# Designing a minibinder for a RimI-like acetylase

The binder covers a positively charged surface on a ribosomal protein S18 acetylase RimI-like enzyme from Bacillaceae, formed by a loop and a neighbouring helical stretch.

Target sequence: MRIVRYAQIDDLESLVQIDCQVIGNENRHGHIKEAILEKRCLVVRERETTAGFLIFNNHFFGNTFVSLIIVSPEERRKGNASLLLKHVEEISPSDKIFSSTNQSNRNMQKTFQVNGYSQSGKIENLDPGDPEIVYYKPRR

Starting minibinder, 79 residues: NDDEDEKELREAAEEYIRALRAEKAAPKDDEKAKKKADKAADKAEDKFDEAYMKKYGRYPGFDDKVAVFEKYGGKLSDL

The predicted pose of the binder on its target:
């Protein structure tokens, strides 16, 4: 049984380790800590295992924006990203939820689509040759 | 046609189940074997997702994958 809750400061080192497994460094340590302290970070767990996390804000034209979803490599393909997205949709104060991913990240695009998100635009030139695809979902 | 789409989905599901089982069986202290098994599982997942899309017009969520696995010799724990 997997549950999603707000991350707490005791979760920080577990989340940093998961992020390091994905990006190869701990450069986001401060960013993750700030998100936890500001209640902008959700964690998904099964028993004592931390499986992944999501960082969001509520400042995308007044709407919730999901800026980071990270799942532990050992916990992939188990629906964790979808559980995190469902939870942020439940707690969001806005009528719309936005997020984005690079065009090359086919798996995250499929995850957005499965969760009812639609493409809402594309941002060129952040990563040459790999544009950022914006997704959105109406909360109702 | 529906029979061909179902055959493709079955074959993709069976391949994906086998790839997931092989990934779990890979020696944990052999990074080359783990990477190879992970890439094979990713490829099998892509084939499965596309076969599912072809048959149902949408990508499968986790519960959809479980349902198809149970039909074709897999189980929740394979995922």
């Amino acid at each position: 049984m997997r549950i999603v809750r707000y991350a707490q400061i005791d979760d920080l080192e577990s989340l940093v380790q998961i992020d390091c497994q994905v990006i190869g460094n701990e450069n986001r340590h401060g960013h993750i800590k700030e998100a936890i302290l500001e209640k902008r970070c959700l964690v998904v767990r099964e028993r004592e295992t931390t499986a992944g996390f999501l960082i969001f804000n509520n400042h995308f034209f007044g709407n919730t924006f999901v800026s980071l979803i990270i799942v532990s490599p050992e916990e992939r393909r188990k629906g964790n990203a979808s559980l995190l997205l469902k939870h942020v949709e439940e707690i969001s104060p806005s009528d719309k939820i936005f997020s984005s991913t690079n065009q090359s990240n086919r798996n995250m695009q499929k995850t957005f689509q499965v969760n009812g998100y639609s493409q809402s635009g594309k941002i060129e030139n952040l990563d040459p040759g790999d544009p950022e695809i914006v997704y959105y979902k109406p909360r109702r | 046609n529906d029979d061909e789409d179902e055959k493709e989905l079955r074959e993709a599901a069976e391949e994906y189940i086998r790839a997931l089982r092989a990934e779990k069986a890979a020696p944990k202290d052999d990074e080359k074997a783990k990477k190879k098994a992970d890439k094979a599982a990713d490829k099998a997942e892509d084939k499965f997702d596309e076969a599912y899309m072809k048959k149902y017009g949408r990508y499968p969520g986790f519960d959809d994958k479980v349902a198809v696995f149970e039909k074709y010799g897999g189980k929740l724990s394979d995922l």

The target loop presents Arg76, Arg77, Lys78 and Gly79, and the helical stretch presents Arg106, Asn107, Lys110, Gln113 and Val114. The starting binder faces them mainly with acidic side chains along helix 2, flanked by aromatic residues. All structures and binding effects described here are computed and, however believable, have not been measured.

## The surroundings of the target loop

Round 1 applies D42E, Y59Q and F62Q to the starting design and is predicted to weaken binding greatly. Beforehand, binder Asp42 forms salt bridges with target Arg76 and Arg77, Tyr59 rests against target Lys110 and Gln113, and Phe62 covers target Arg77 through Gly79. The variant cannot be placed reliably on the target. Losing both rings may remove too much buried surface, although the longer acid could contribute.

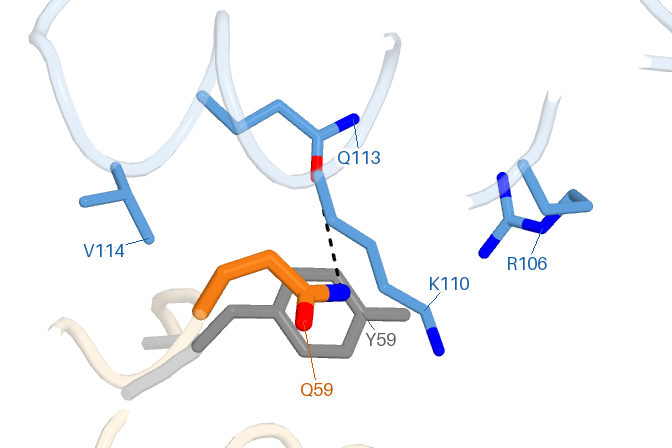
Y59Q is shown near target Arg106, Lys110, Gln113 and Val114, with the old side chain gray, the new one orange and target residues blue. In every panel, a dashed line is a polar contact in that particular model; the text goes by what most predictions agree on, which may be fewer bonds.

In round 2, D42Y, E45D and G61F are predicted to weaken binding sharply, leaving no dependable model of the complex. Of the binder acids paired with target Arg77, Asp42 loses its charge and Glu45 is shortened. A bulky ring also replaces a loop glycine that grazes target Val114.

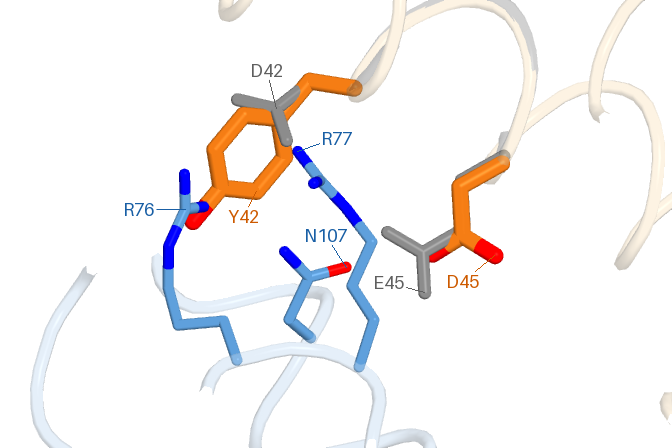
D42Y and E45D are overlaid on the earlier pose beside target Arg76, Arg77 and Asn107.

Round 3 combines E45P, G61S, F62H and L79Q, and predicted binding is far weaker. The binder's position becomes uncertain. Proline removes the Glu45 salt bridge to target Arg77 and probably distorts helix 2, while positions 62 and 79 become more polar beside the target loop.

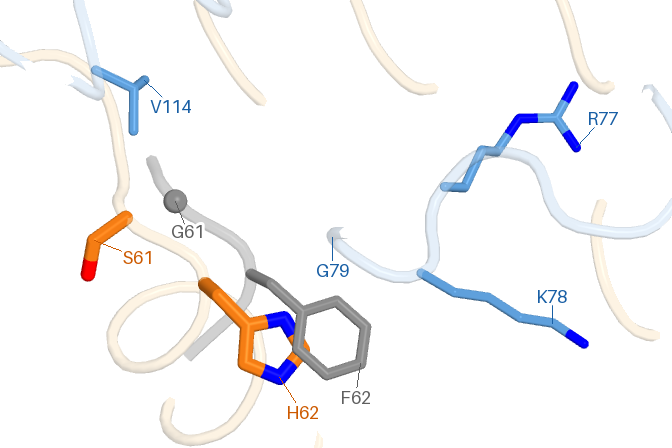
F62H and G61S are superimposed on the earlier pose with target Arg77, Lys78, Gly79 and Val114.

L20I, in round 4, leaves predicted binding essentially unchanged. Leu20 in binder helix 1 only brushes target Arg77, and isoleucine makes no lasting contact, so little appears to be at stake. The starting sequence remains the working design.

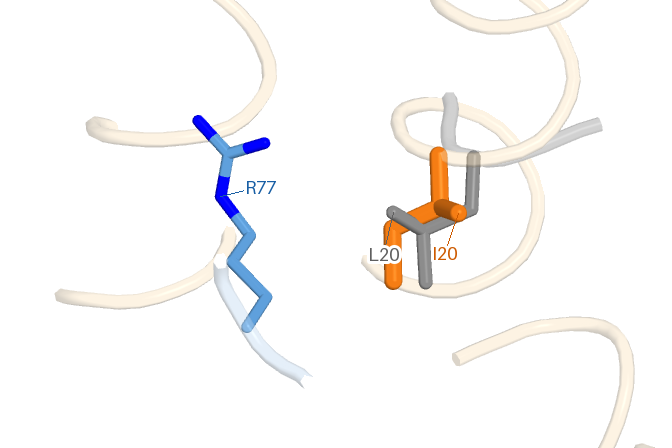
L20I is shown beside target Arg77.

Round 5 introduces A33L, D38R, E45D and L79F, which together are predicted to weaken binding severely. No trustworthy arrangement emerges. Binder Asp38 normally pairs with target Arg76 and Arg77, so repulsion from an arginine there is a likely cause, though the changes are not separated.

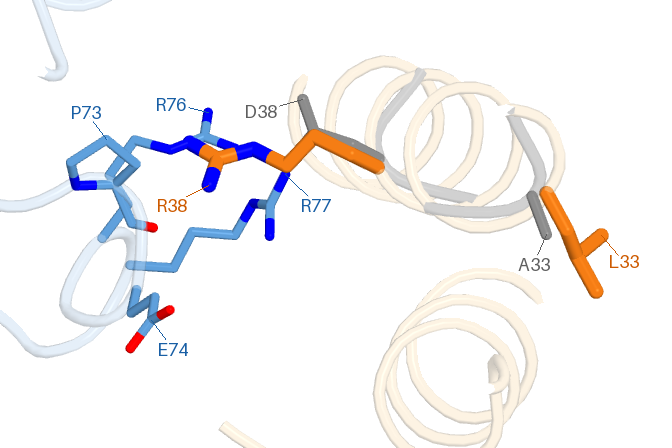
D38R and A33L are laid over the earlier pose near target Pro73, Glu74, Arg76 and Arg77.

With E23M, E50V and F62W, round 6 is predicted to weaken binding. The tryptophan covers the same target loop residues as Phe62. However, binder Glu23 loses its salt bridge to target Arg77, and Glu50 its bridge to target Arg106, which may explain the decline.

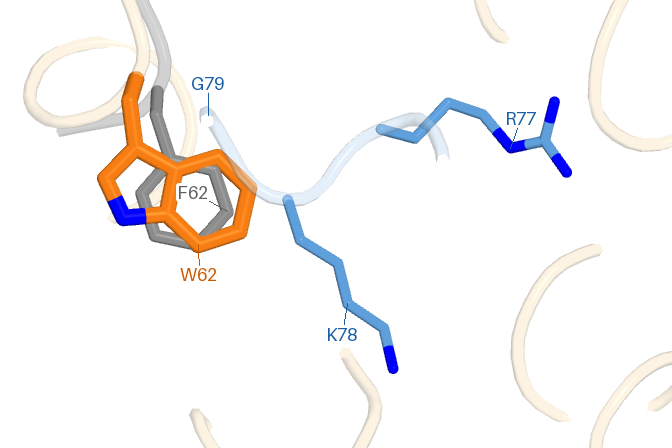
F62W is shown against target Arg77, Lys78 and Gly79.

Round 7 makes E31F, A41G, F62Y and L79F and is predicted to strengthen binding. At the binder's C terminus, Phe79 lies against target Arg77, which leucine only grazes. Tyr62 keeps the loop contacts, Gly41 remains marginal and Phe31 has no persistent partner. Elsewhere, binder Asp46 gains a salt bridge to target Arg106, while Glu45 fits less closely against Arg77. The terminal ring is a plausible contributor, but is not tested alone. All four changes enter the working design.

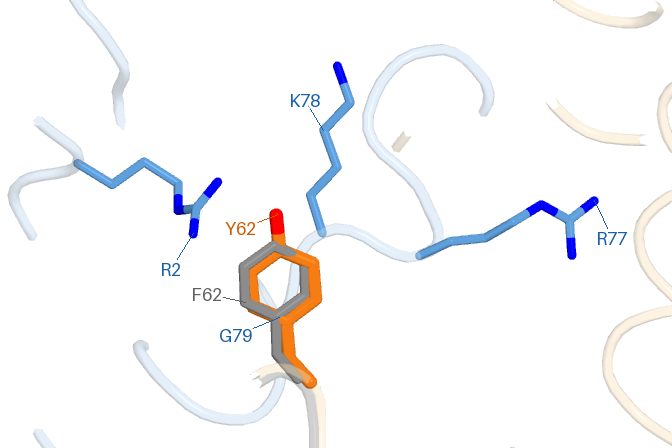
F62Y is shown with target Arg2, Arg77, Lys78 and Gly79.

## The acidic face of helix 2

In round 8, D46R alone is predicted to weaken binding greatly. Binder Asp46 bridges target Arg106 and Lys110, whereas arginine finds no stable partner, presumably because like charges repel. The effect spreads: binder Phe79 exchanges its close fit against target Arg77 for a backbone hydrogen bond to Lys78.

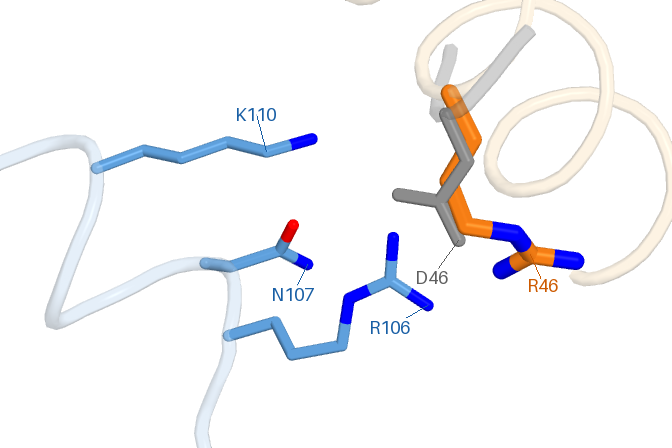
D46R is shown near target Arg106, Asn107 and Lys110.

Round 9 brings E23L, D38E, D49F and F79I, and predicted binding weakens steeply. The complex is no longer modelled with confidence. The changes remove acidic partners of target Arg77 and Lys110, lengthen another acid and take away the terminal ring, any of which could matter.

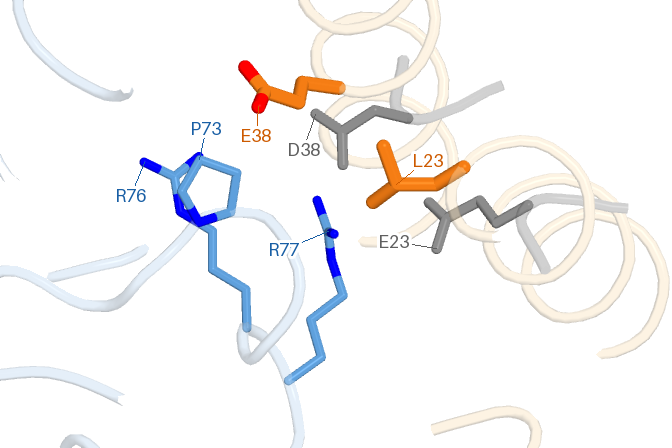
D38E and E23L are shown with target Pro73, Arg76 and Arg77.

E23P, G41M and D42P, in round 10, are predicted to weaken binding drastically, with no settled placement of the binder. Both prolines replace acids that pair with target Arg77. Because proline lacks the backbone NH that a helix uses for hydrogen bonding, they may also disrupt helices 1 and 2.

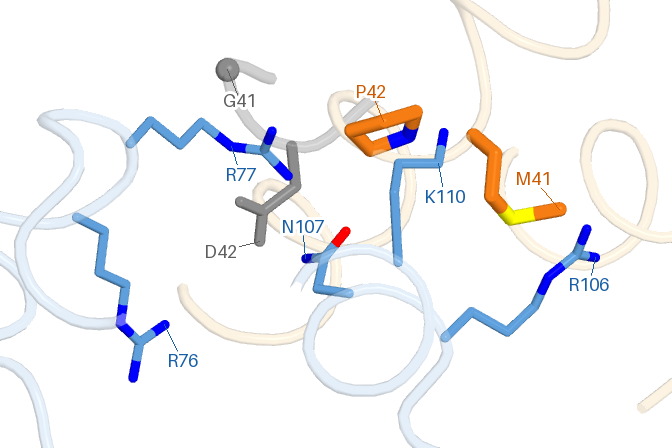
D42P and G41M are shown among target Arg76, Arg77, Arg106, Asn107 and Lys110.

Round 11 tests D49N, which is predicted to weaken binding. Binder Asp49 lies against target Lys110 and forms a salt bridge with it, while the similarly sized but neutral asparagine merely skims target Val114. Binder Asp46 loses its bridge to target Arg106, and Glu50 its bridges to Arg106 and Lys110. New contacts, including a hydrogen bond from binder Asp42 to target Asn107, do not compensate. The charge at position 49 therefore seems to help align the neighbouring acids.

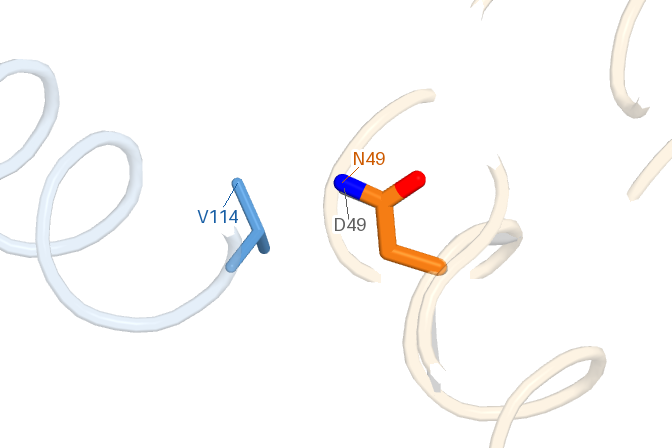
D49N is shown near target Val114, with the old binder overlaid on the new pose.

For round 12, E23A, G41V and E45D give weaker predicted binding. Val41 settles against target Arg77, but Ala23 and Asp45 no longer engage it, and binder Asp38 loses its bonds to target Arg76 and Arg77. The added nonpolar contact apparently cannot replace these pairings, and aspartate may be too short at position 45.

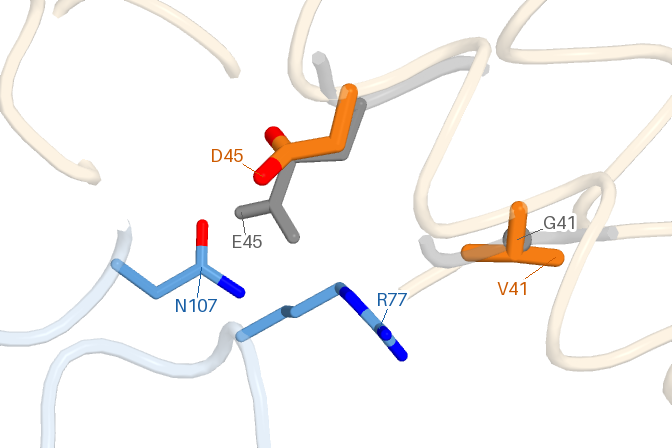
E45D and G41V are shown beside target Arg77 and Asn107.

## Helix 2 and its flanking residues

Round 13 reverses an earlier change with Y62F and is predicted to strengthen binding. Either ring, on binder helix 3, covers target Arg77, Lys78 and Gly79, so the contacts do not explain the difference. The result suggests that the gain in round 7 comes from its other changes. Phe62 returns to the working design.

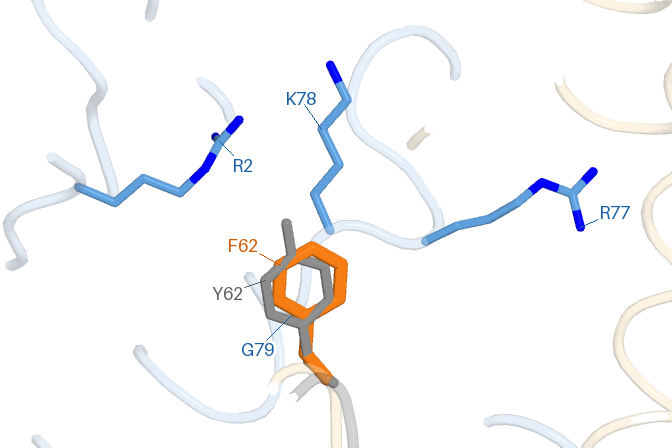
Y62F is shown with target Arg2, Arg77, Lys78 and Gly79.

In round 14, L20I, D42L, D46M and E50P are predicted to weaken binding by a wide margin, and no reliable complex results. Helix 2 loses acids facing both the target loop and target Arg106 and Lys110, and it acquires a proline. These are likelier causes than L20I, which has little effect alone in round 4.

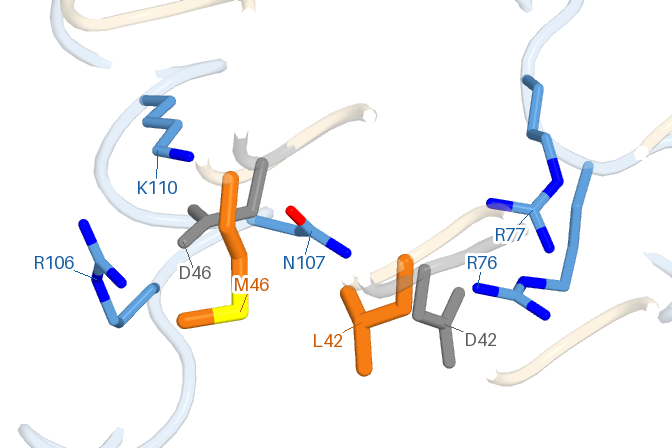
D42L and D46M are overlaid on the earlier pose near target Arg76, Arg77, Arg106 and Lys110.

Round 15 combines Y16F, G41A and P60G, and the set is predicted to strengthen binding. Phe16 rests on target Arg77 as tyrosine does, while positions 41 and 60 stay in glancing contact with target Arg77 and Val114, respectively. Binder Leu20 now sits closely against Arg77, although Asp38 loses its backbone hydrogen bond to that residue. A snugger fit around the arginine may be responsible, but no single change can be credited. The working design takes all three.

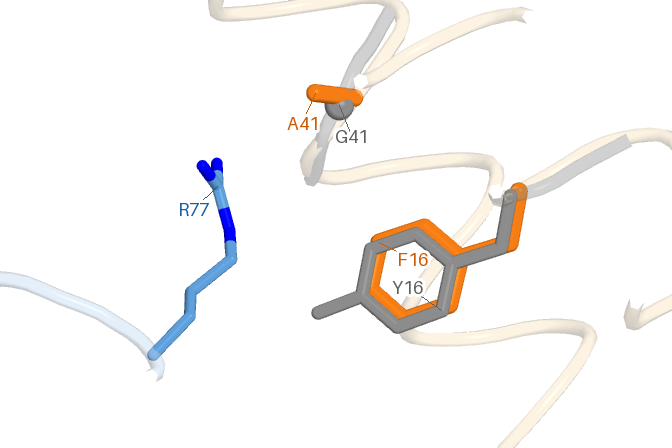
Y16F and G41A are shown beside target Arg77.

Y59H, in round 16, is predicted to weaken binding greatly. Tyr59, in a binder loop, lies across target Lys110 and Gln113, whereas histidine contacts Gln113 and Val114. Binder Glu50 loses its salt bridge to Lys110, and Leu20 its close contact with target Arg77. The larger ring may hold the lysine in place for the nearby acids.

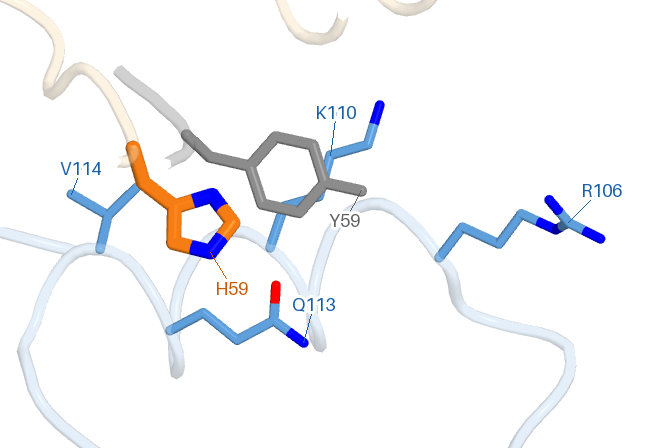
Y59H is shown near target Arg106, Lys110, Gln113 and Val114.

## The interface as a whole

The best design is that of round 15, which has a confidently modelled interface and is predicted to bind far more strongly than the start. Its net changes are Y16F, E31F, P60G and L79F.

Final sequence: NDDEDEKELREAAEEFIRALRAEKAAPKDDFKAKKKADKAADKAEDKFDEAYMKKYGRYGGFDDKVAVFEKYGGKLSDF

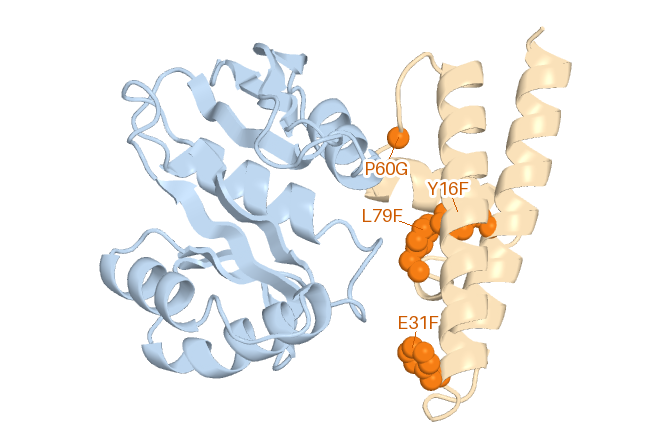
The final complex shows the target in pale blue and the binder in pale orange, with side chains that differ from the start as orange spheres.

The predictions favor a binder that meets the charged tips of the target's arginines and lysines with acids and covers their nonpolar portions with rings. Target Arg77 is the centre, paired with binder Glu23, Asp38, Asp42 and Glu45 and flanked by Phe16, Leu20, Phe62 and Phe79. Asp38 and Asp42 also reach target Arg76. Target Lys110 forms a second anchor, held by binder Asp46, Asp49, Glu50 and Tyr59.

Single changes give the clearest predicted preferences: aspartate over arginine at 46, aspartate over asparagine at 49, tyrosine over histidine at 59, and phenylalanine over tyrosine at 62. Support for the other acids and the terminal ring comes from combined changes and is less direct. The predictions disfavor neutralizing or reversing the interface acids, shortening Glu45, replacing interface rings with smaller polar side chains, and placing proline in the contacting helices.